User: How does this starting nanobody sit against its target, signal peptidase I from Actinomycetes?

Target: MAWWIRVTVRGHSMSPTLHDGQRLVARRLRRHPRRGDVIVFRVPDDELPHRIKRVAAVAGDPLPDWLAPALPGLSHVPPGHVAVVGDNPRSQDSRQLGLVDCRDVLGRVPGT

Starting binder: EVQLVESGGGLVQAGGSLRLSCVASGITIDNHFNAWYRQPPGNERDWVATIEDSETDYADSVKGRFTVSRDNAKNTLYLQMNSLEPEDTATYYCWDDDEKIWGQGTLVTVSS

Folding the sequences together gives this model.
């Protein structure tokens, strides 16, 4: 049974941490994502098979100031969800993608 | 103190072989997620090989030529590198994902 998946980085959202075309593994999580984890996750109806972003906030955290205006009616990250951000400041993040359901998380990138 | 120390790098002709070692101290690496990465000169650090329990996996560029293994009695991770090519020239790093630590690296130079 495989405890990891192979991933090819597509795009520049995790620059300079990860680079377009970079091949890596993502370790299957045995726990909920933690703040600072780089996660691989599915986005429903997305053309790409997965996206890679950094966890900025976890369940129970207050929404970050940069995110709160995009999610009116929420003050905290709800259970079972995380907020994400790219390491590239020009990348898409939870302002566009919304909160990531932890059930859609495929794994965590080691060494990040 | 928890440490990983790589050794075994050096200069080798194309087609040659080297065995890298990564000795862990302050922890036992048995059943950990361990990996080898490499950073070619002027380039990003790339994943090379992974071992967890008895399961292994390899980057396509090294599959069939490199073998990752562990000797639990010596608390040591190995990378056997055969049929070396100039493109394998890099600083090689070991990683323990359970402890979130890198080794300092060992330089491998493959001459034509």
């Amino acid at each position: 049974m495989a405890w990891w998946i192979r991933v090819t980085v597509r795009g520049h959202s995790m620059s300079p941490t990860l680079h377009d075309g970079q091949r890596l593994v993502a370790r299957r999580l045995r726990r909920h994502p933690r703040r600072g984890d780089v996660i691989v996750f599915r986005v429903p109806d997305d053309e790409l098979p997965h996206r890679i972003k950094r966890v900025a906030a976890v369940a129970g955290d207050p929404l970050p100031d940069w995110l709160a205006p995009a999610l009116p009616g929420l003050s905290h990250v709800p259970p079972g969800h995380v907020a994400v951000v790219g390491d590239n400041p020009r990348s898409q993040d939870s302002r566009q993608l919304g909160l990531v359901d932890c059930r859609d998380v495929l794994g965590r990138v080691p060494g990040t | 103190e928890v440490q990983l120390v790589e050794s075994g790098g050096g200069l080798v002709q194309a087609g040659g072989s080297l065995r890298l070692s990564c000795v862990a101290s302050g922890i036992t690496i048995d059943n950990h997620f361990n990996a080898w990465y490499r950073q070619p000169p002027g380039n990003e650090r790339d994943w090379v090989a992974t071992i967890e329990d008895s399961e292994t996996d390899y980057a396509d560029s090294v599959k069939g030529r490199f073998t990752v293994s562990r000797d639990n009695a010596k608390n040591t991770l190995y990378l056997q590198m055969n049929s070396l090519e100039p493109e394998d020239t890099a600083t090689y790093y070991c990683w323990d994902d359970d402890e979130k630590i890198w080794g300092q690296g060992t330089l491998v130079t493959v001459s034509s």

Model: Every structure and binding effect described here is a computational prediction, not a measurement. Numbering is sequential along each chain.

The binder's Phe33 in CDR1 and Thr50, Glu55 and Asp57 in CDR2 gather around target Trp4. Framework Trp47 lies against target Leu24 and Val25, while Trp95 in CDR3 covers target Pro110 and Gly111. Acidic binder residues form salt bridges with target arginines, including Arg6, Arg27 and Arg108.

User: What happens in the first round, with phenylalanine 33 to arginine and tyrosine 58 to phenylalanine in the binder?

Model: The pair is predicted to diminish binding greatly. Phe33 normally touches target Trp4, Arg27 and Pro110, and the backbone of Tyr58 hydrogen-bonds to target Arg6. The variant cannot be placed reliably, so repulsion between the new arginine and target Arg27 is only a possible cause.

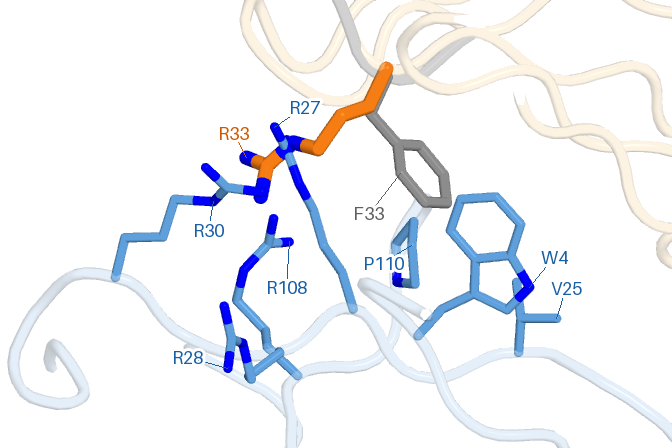
Phenylalanine 33 to arginine is overlaid on the earlier pose, with the old side chain gray, the new one orange and target residues, including Trp4, Arg27 and Pro110, blue. The close-ups each come from a single predicted structure, whose polar contacts are dashed; the text follows the consensus of the predictions, so the two can differ.

User: What about threonine 56 to serine with aspartate 57 to alanine?

Model: They are expected to reduce affinity sharply. Thr56 only grazes target Trp4, whereas Asp57 rests against it, hydrogen-bonds to it and forms a salt bridge with target Arg6. Alanine can make neither polar interaction, which may explain the loss, but there is no trustworthy pose and neither replacement is isolated.

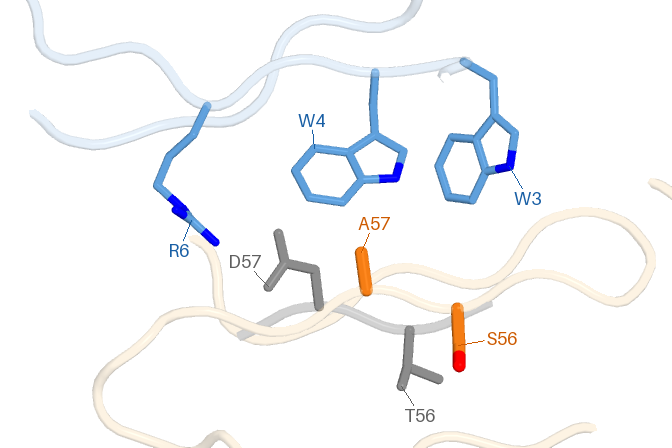
Aspartate 57 to alanine and threonine 56 to serine appear beside target Trp3, Trp4 and Arg6.

User: And aspartate 98 to glutamine, in CDR3?

Model: This is predicted to diminish binding. A salt bridge with target Arg27 gives way to a glancing touch, and binder Asp60 loses its bridge to target Arg23. Despite some new framework contacts, the longer, neutral side chain seems a poor partner for Arg27.

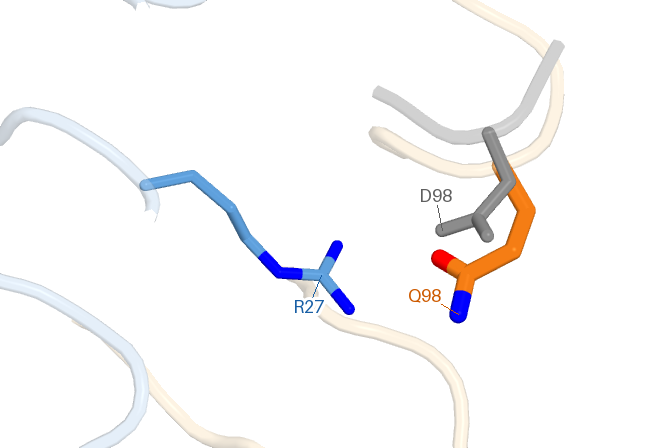
Aspartate 98 to glutamine is shown with target Arg27.

User: What does threonine 56 to lysine do?

Model: Expected affinity stays about the same. Either side chain merely brushes target Trp4, so the added charge apparently finds little to act on. The starting design remains the running best.

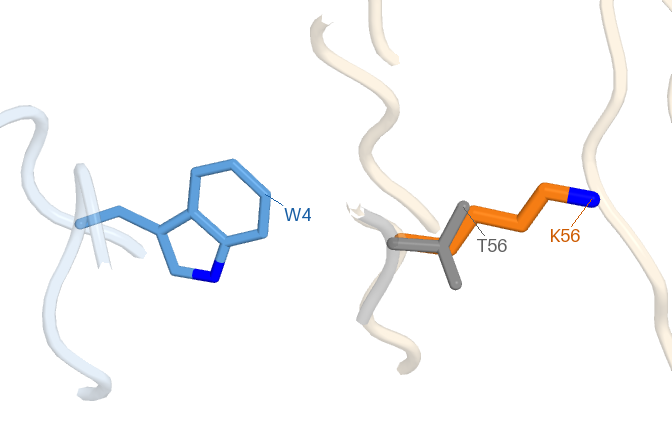
Threonine 56 to lysine is shown near target Trp4.

User: How about phenylalanine 33 to tryptophan with tyrosine 58 to leucine?

Model: Together they are expected to reduce affinity. Trp33 keeps the old ring's contacts and adds target Val25, and Leu58 preserves the backbone bond to target Arg6. Binder Asp60 loses its bridge to target Arg23, but otherwise the contacts offer little explanation.

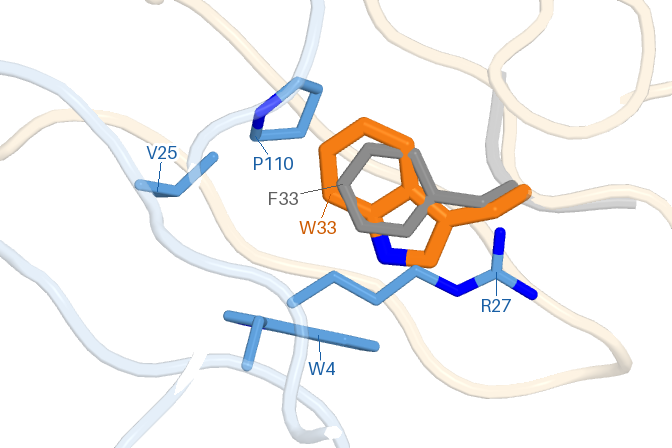
Phenylalanine 33 to tryptophan appears among target Trp4, Val25, Arg27 and Pro110.

User: And threonine 28 to asparagine?

Model: No real change in binding is predicted. This CDR1 position makes no lasting contact with the target in either form, and the replacement is set aside.

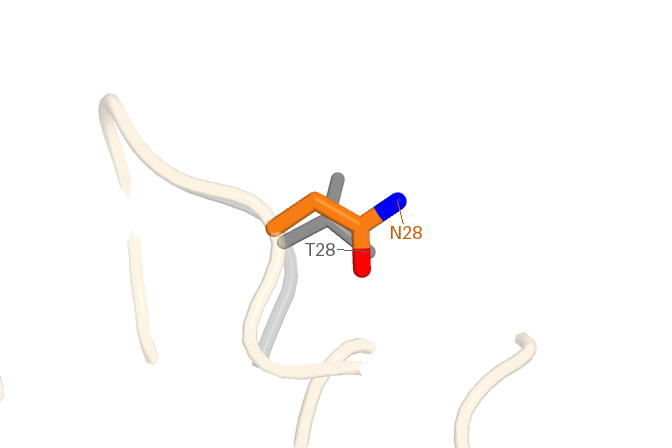
Threonine 28 to asparagine is shown with no target residue close enough to draw.

User: What comes of threonine 50 to valine?

Model: It is predicted to boost binding, and the variant becomes the running best. Both residues lie against target Trp4, but valine trades a hydroxyl for a methyl, which plausibly suits the nonpolar ring better. Framework hydrogen bonds also appear, from binder Tyr37 to the backbone of target Pro110 and from binder Asp46 to target Gln22.

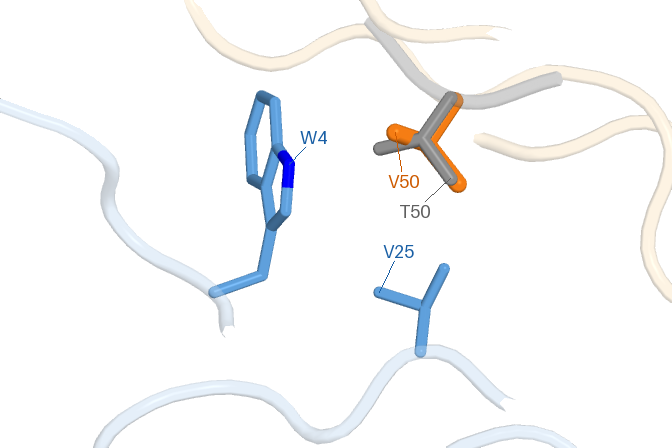
Threonine 50 to valine is shown with target Trp4 and Val25.

User: With Val50 kept, what about aspartate 57 to glutamine and tryptophan 95 to serine?

Model: This round is expected to reduce affinity. Gln57 still touches target Trp4 but no longer hydrogen-bonds to it, and the salt bridge with target Arg6 becomes a hydrogen bond. Ser95 gives up the large ring's contact with target Pro110 and Gly111. Either loss could be responsible.

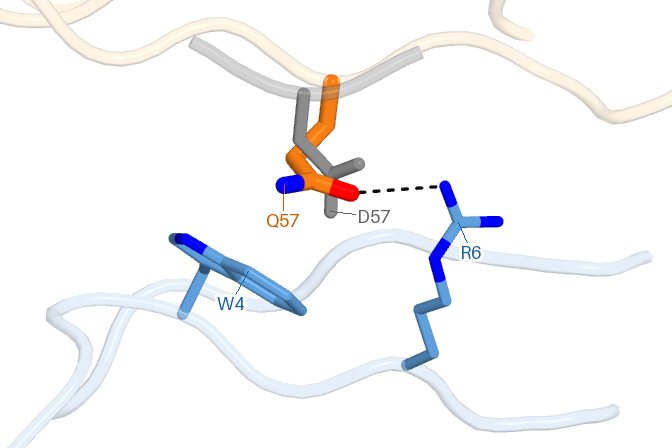
Aspartate 57 to glutamine appears beside target Trp4 and Arg6.

User: And aspartate 57 to isoleucine alone?

Model: That is predicted to diminish binding. Ile57 meets target Trp4 and Val25, but lacks aspartate's hydrogen bond and salt bridge. Binder Phe33 and Val50 also come away from Trp4, and Asp60 from target Arg6, suggesting that Asp57 helps organize the surrounding patch.

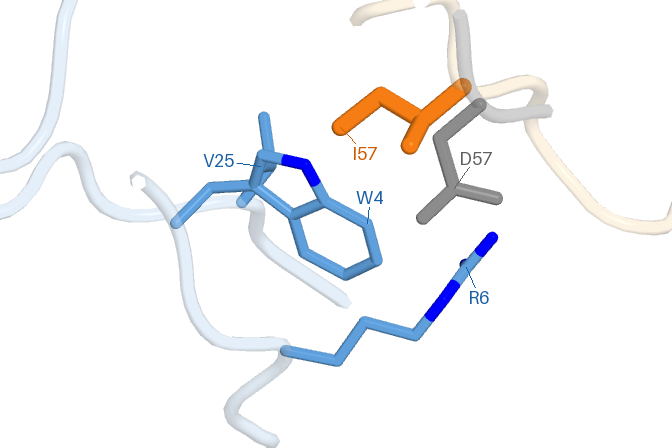
Aspartate 57 to isoleucine is shown with target Trp4, Arg6 and Val25.

User: How do threonine 56 to serine and aspartate 97 to arginine fare?

Model: They are expected to reduce affinity severely. Thr56 hardly engages the target, but Asp97 in CDR3 bridges target Arg27 and Arg108 and touches Pro110. Reversing its charge probably causes repulsion, although no dependable pose emerges and the serine cannot be ruled out.

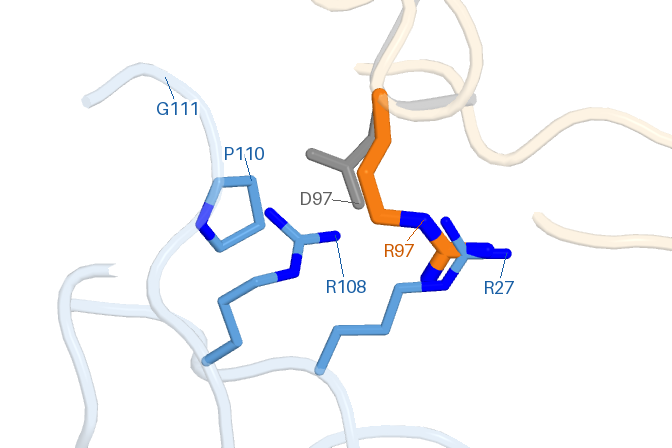
Aspartate 97 to arginine is overlaid on the earlier pose near target Arg27, Arg108, Pro110 and Gly111.

User: What about threonine 28 to asparagine with alanine 35 to isoleucine?

Model: These CDR1 replacements are predicted to boost binding, and both join the running best. Ala35 has no stable target contact, whereas the larger Ile35 reaches target Pro110 as binder Phe33 leaves it. Asn28 still has no steady partner and changes little on its own, so the new nonpolar contact is the likelier cause.

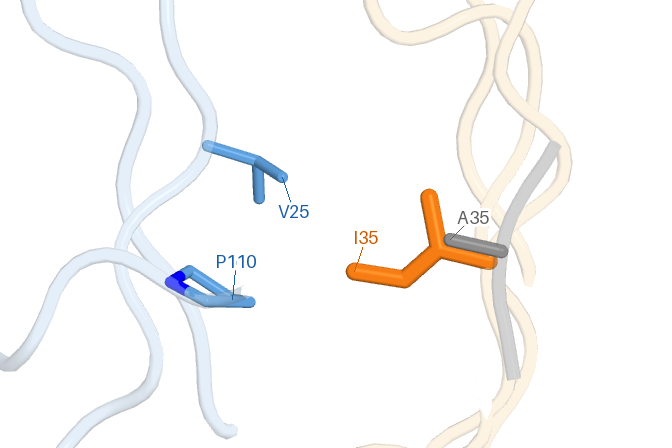
Alanine 35 to isoleucine appears with target Val25 and Pro110.

User: And aspartate 57 to phenylalanine?

Model: The replacement is expected to reduce affinity. The ring lies against target Trp4, Arg6 and Val25 but supplies neither of aspartate's polar bonds, and binder Glu55 loses touch with Trp4. Extra nonpolar surface seems not to compensate here.

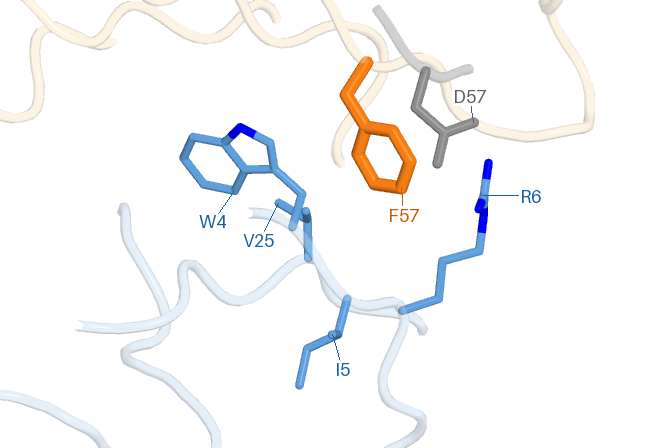
Aspartate 57 to phenylalanine is shown among target Trp4, Ile5, Arg6 and Val25.

User: What happens with glutamate 52 to histidine and lysine 100 to arginine?

Model: The combination is expected to enhance affinity, so both are carried forward. In CDR2, His52 stays against target Trp3 but gives up glutamate's bridges to target Arg27 and Arg30. In CDR3, where lysine simply sits near the like charge of target Arg108, Arg100 lies against that residue and forms a salt bridge with target Asp37, though it also nears target Arg34. Binder Asp60 gains a bridge to target Arg23. The gains may outweigh the losses, but this round cannot divide the credit.

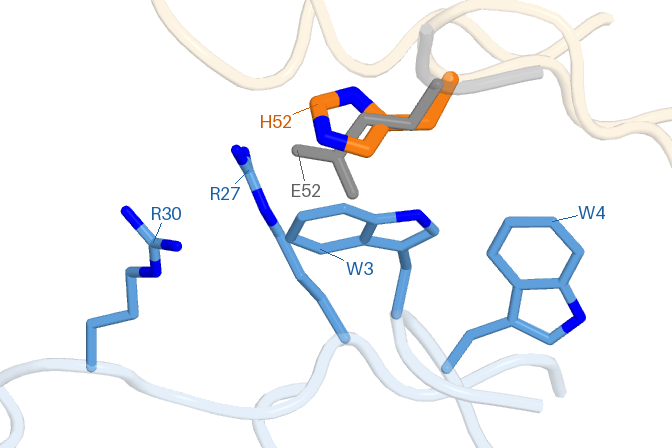
Glutamate 52 to histidine appears with target Trp3, Trp4, Arg27 and Arg30.

User: And tryptophan 95 to threonine?

Model: It is predicted to diminish binding. Threonine loses the contact with target Pro110 and Gly111, and the framework's polar links from Asp46, Trp47 and Asp60 to target Gln22 and Arg23 also go. The broad ring probably helps seat the binder.

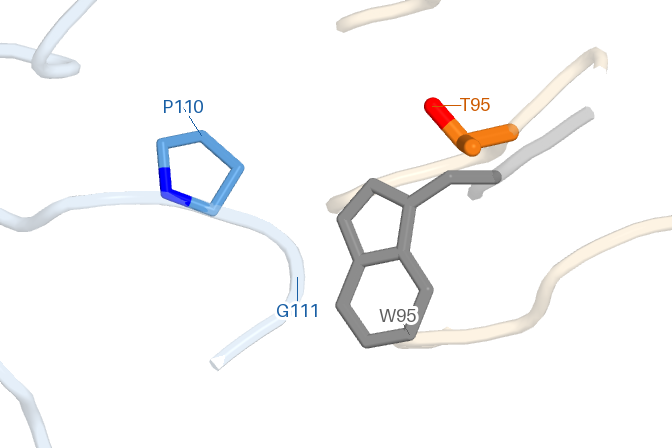
Tryptophan 95 to threonine is shown beside target Pro110 and Gly111.

User: How about threonine 56 to valine with aspartate 98 to asparagine?

Model: Predicted binding is essentially unchanged, so the running best stands. Position 56 still skims target Trp4, and Asn98 replaces the salt bridge to target Arg27 with a hydrogen bond. Set beside glutamine, this suggests that a short polar side chain matters more at 98 than charge does.

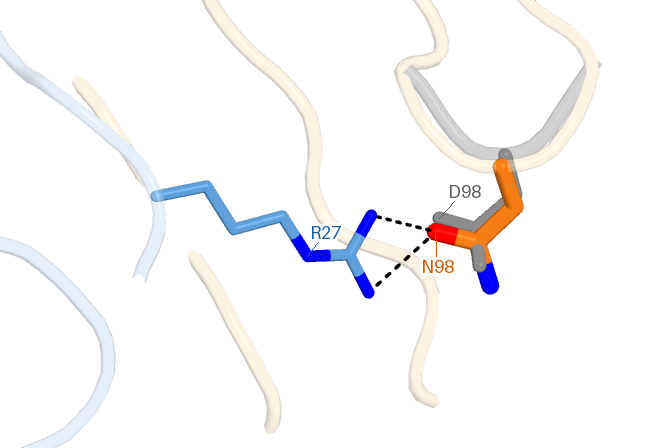
Aspartate 98 to asparagine is shown with target Arg27.

User: What about reverting isoleucine 35 to alanine and arginine 100 to lysine?

Model: Affinity is expected to hold roughly level, and neither reversion is kept. Ala35 loses target Pro110 and just brushes Val25, while binder Phe33 and Tyr37 gain contacts with that valine, perhaps compensating. Lys100 retains the contacts with target Asp37 and Arg108. With His52 present, Ile35 and Arg100 appear dispensable as a pair.

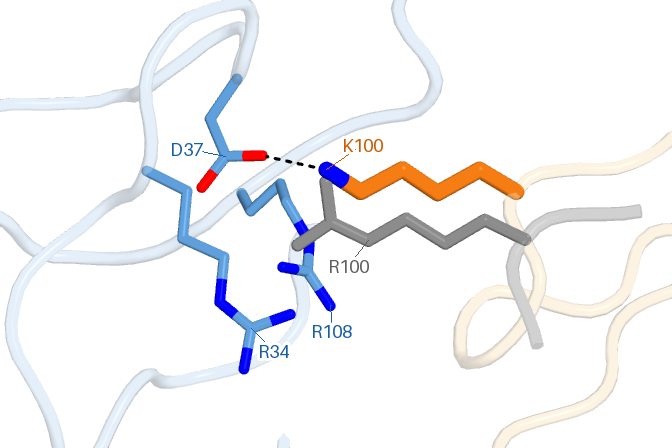
Arginine 100 to lysine appears near target Arg34, Asp37 and Arg108.

User: And glutamate 55 to tyrosine with aspartate 57 to lysine?

Model: They are predicted to diminish binding. Both positions still touch target Trp4, but Lys57 loses the hydrogen bond to it and puts a positive charge beside target Arg6, where aspartate forms a salt bridge. Repulsion is a reasonable inference, though the tyrosine may contribute.

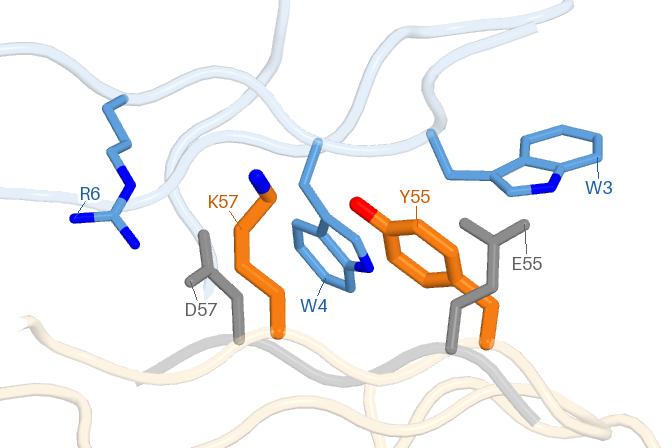
Aspartate 57 to lysine and glutamate 55 to tyrosine are shown with target Trp3, Trp4 and Arg6.

User: Which design is best overall?

Model: The one carrying Asn28, Ile35, Val50, His52 and Arg100, which together are expected to enhance affinity greatly over the start.

Final binder: EVQLVESGGGLVQAGGSLRLSCVASGINIDNHFNIWYRQPPGNERDWVAVIHDSETDYADSVKGRFTVSRDNAKNTLYLQMNSLEPEDTATYYCWDDDERIWGQGTLVTVSS

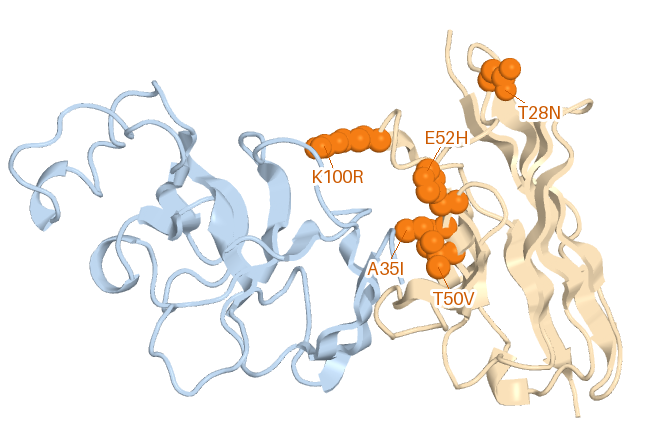
The whole final complex shows the target in pale blue, the binder in pale orange and the side chains that differ from the start as orange spheres.

User: What does this target want from a binder?

Model: The predictions favor nonpolar contact around target Trp4 and Pro110, bordered by acidic partners for the target's arginines. The clearest preferences in the binder are valine at 50 against Trp4, tryptophan at 95 over Pro110 and Gly111, and aspartate at 57, which engages both Trp4 and Arg6. Position 98 suits a short polar residue, aspartate or asparagine, facing target Arg27.

Paired replacements give less direct support for keeping binder Phe33 and Asp97, and for His52 against target Trp3. Ile35 seems helpful in one setting without being essential, and either arginine or lysine at 100 can reach target Asp37. Position 28 tolerates asparagine, and 56 lysine or valine.

The predictions disfavor shrinking Trp95, trading the polar bonds of Asp57 for hydrophobic bulk and, judging from paired replacements, putting positive charge at 33, 57 or 97, where it would face the target's arginines.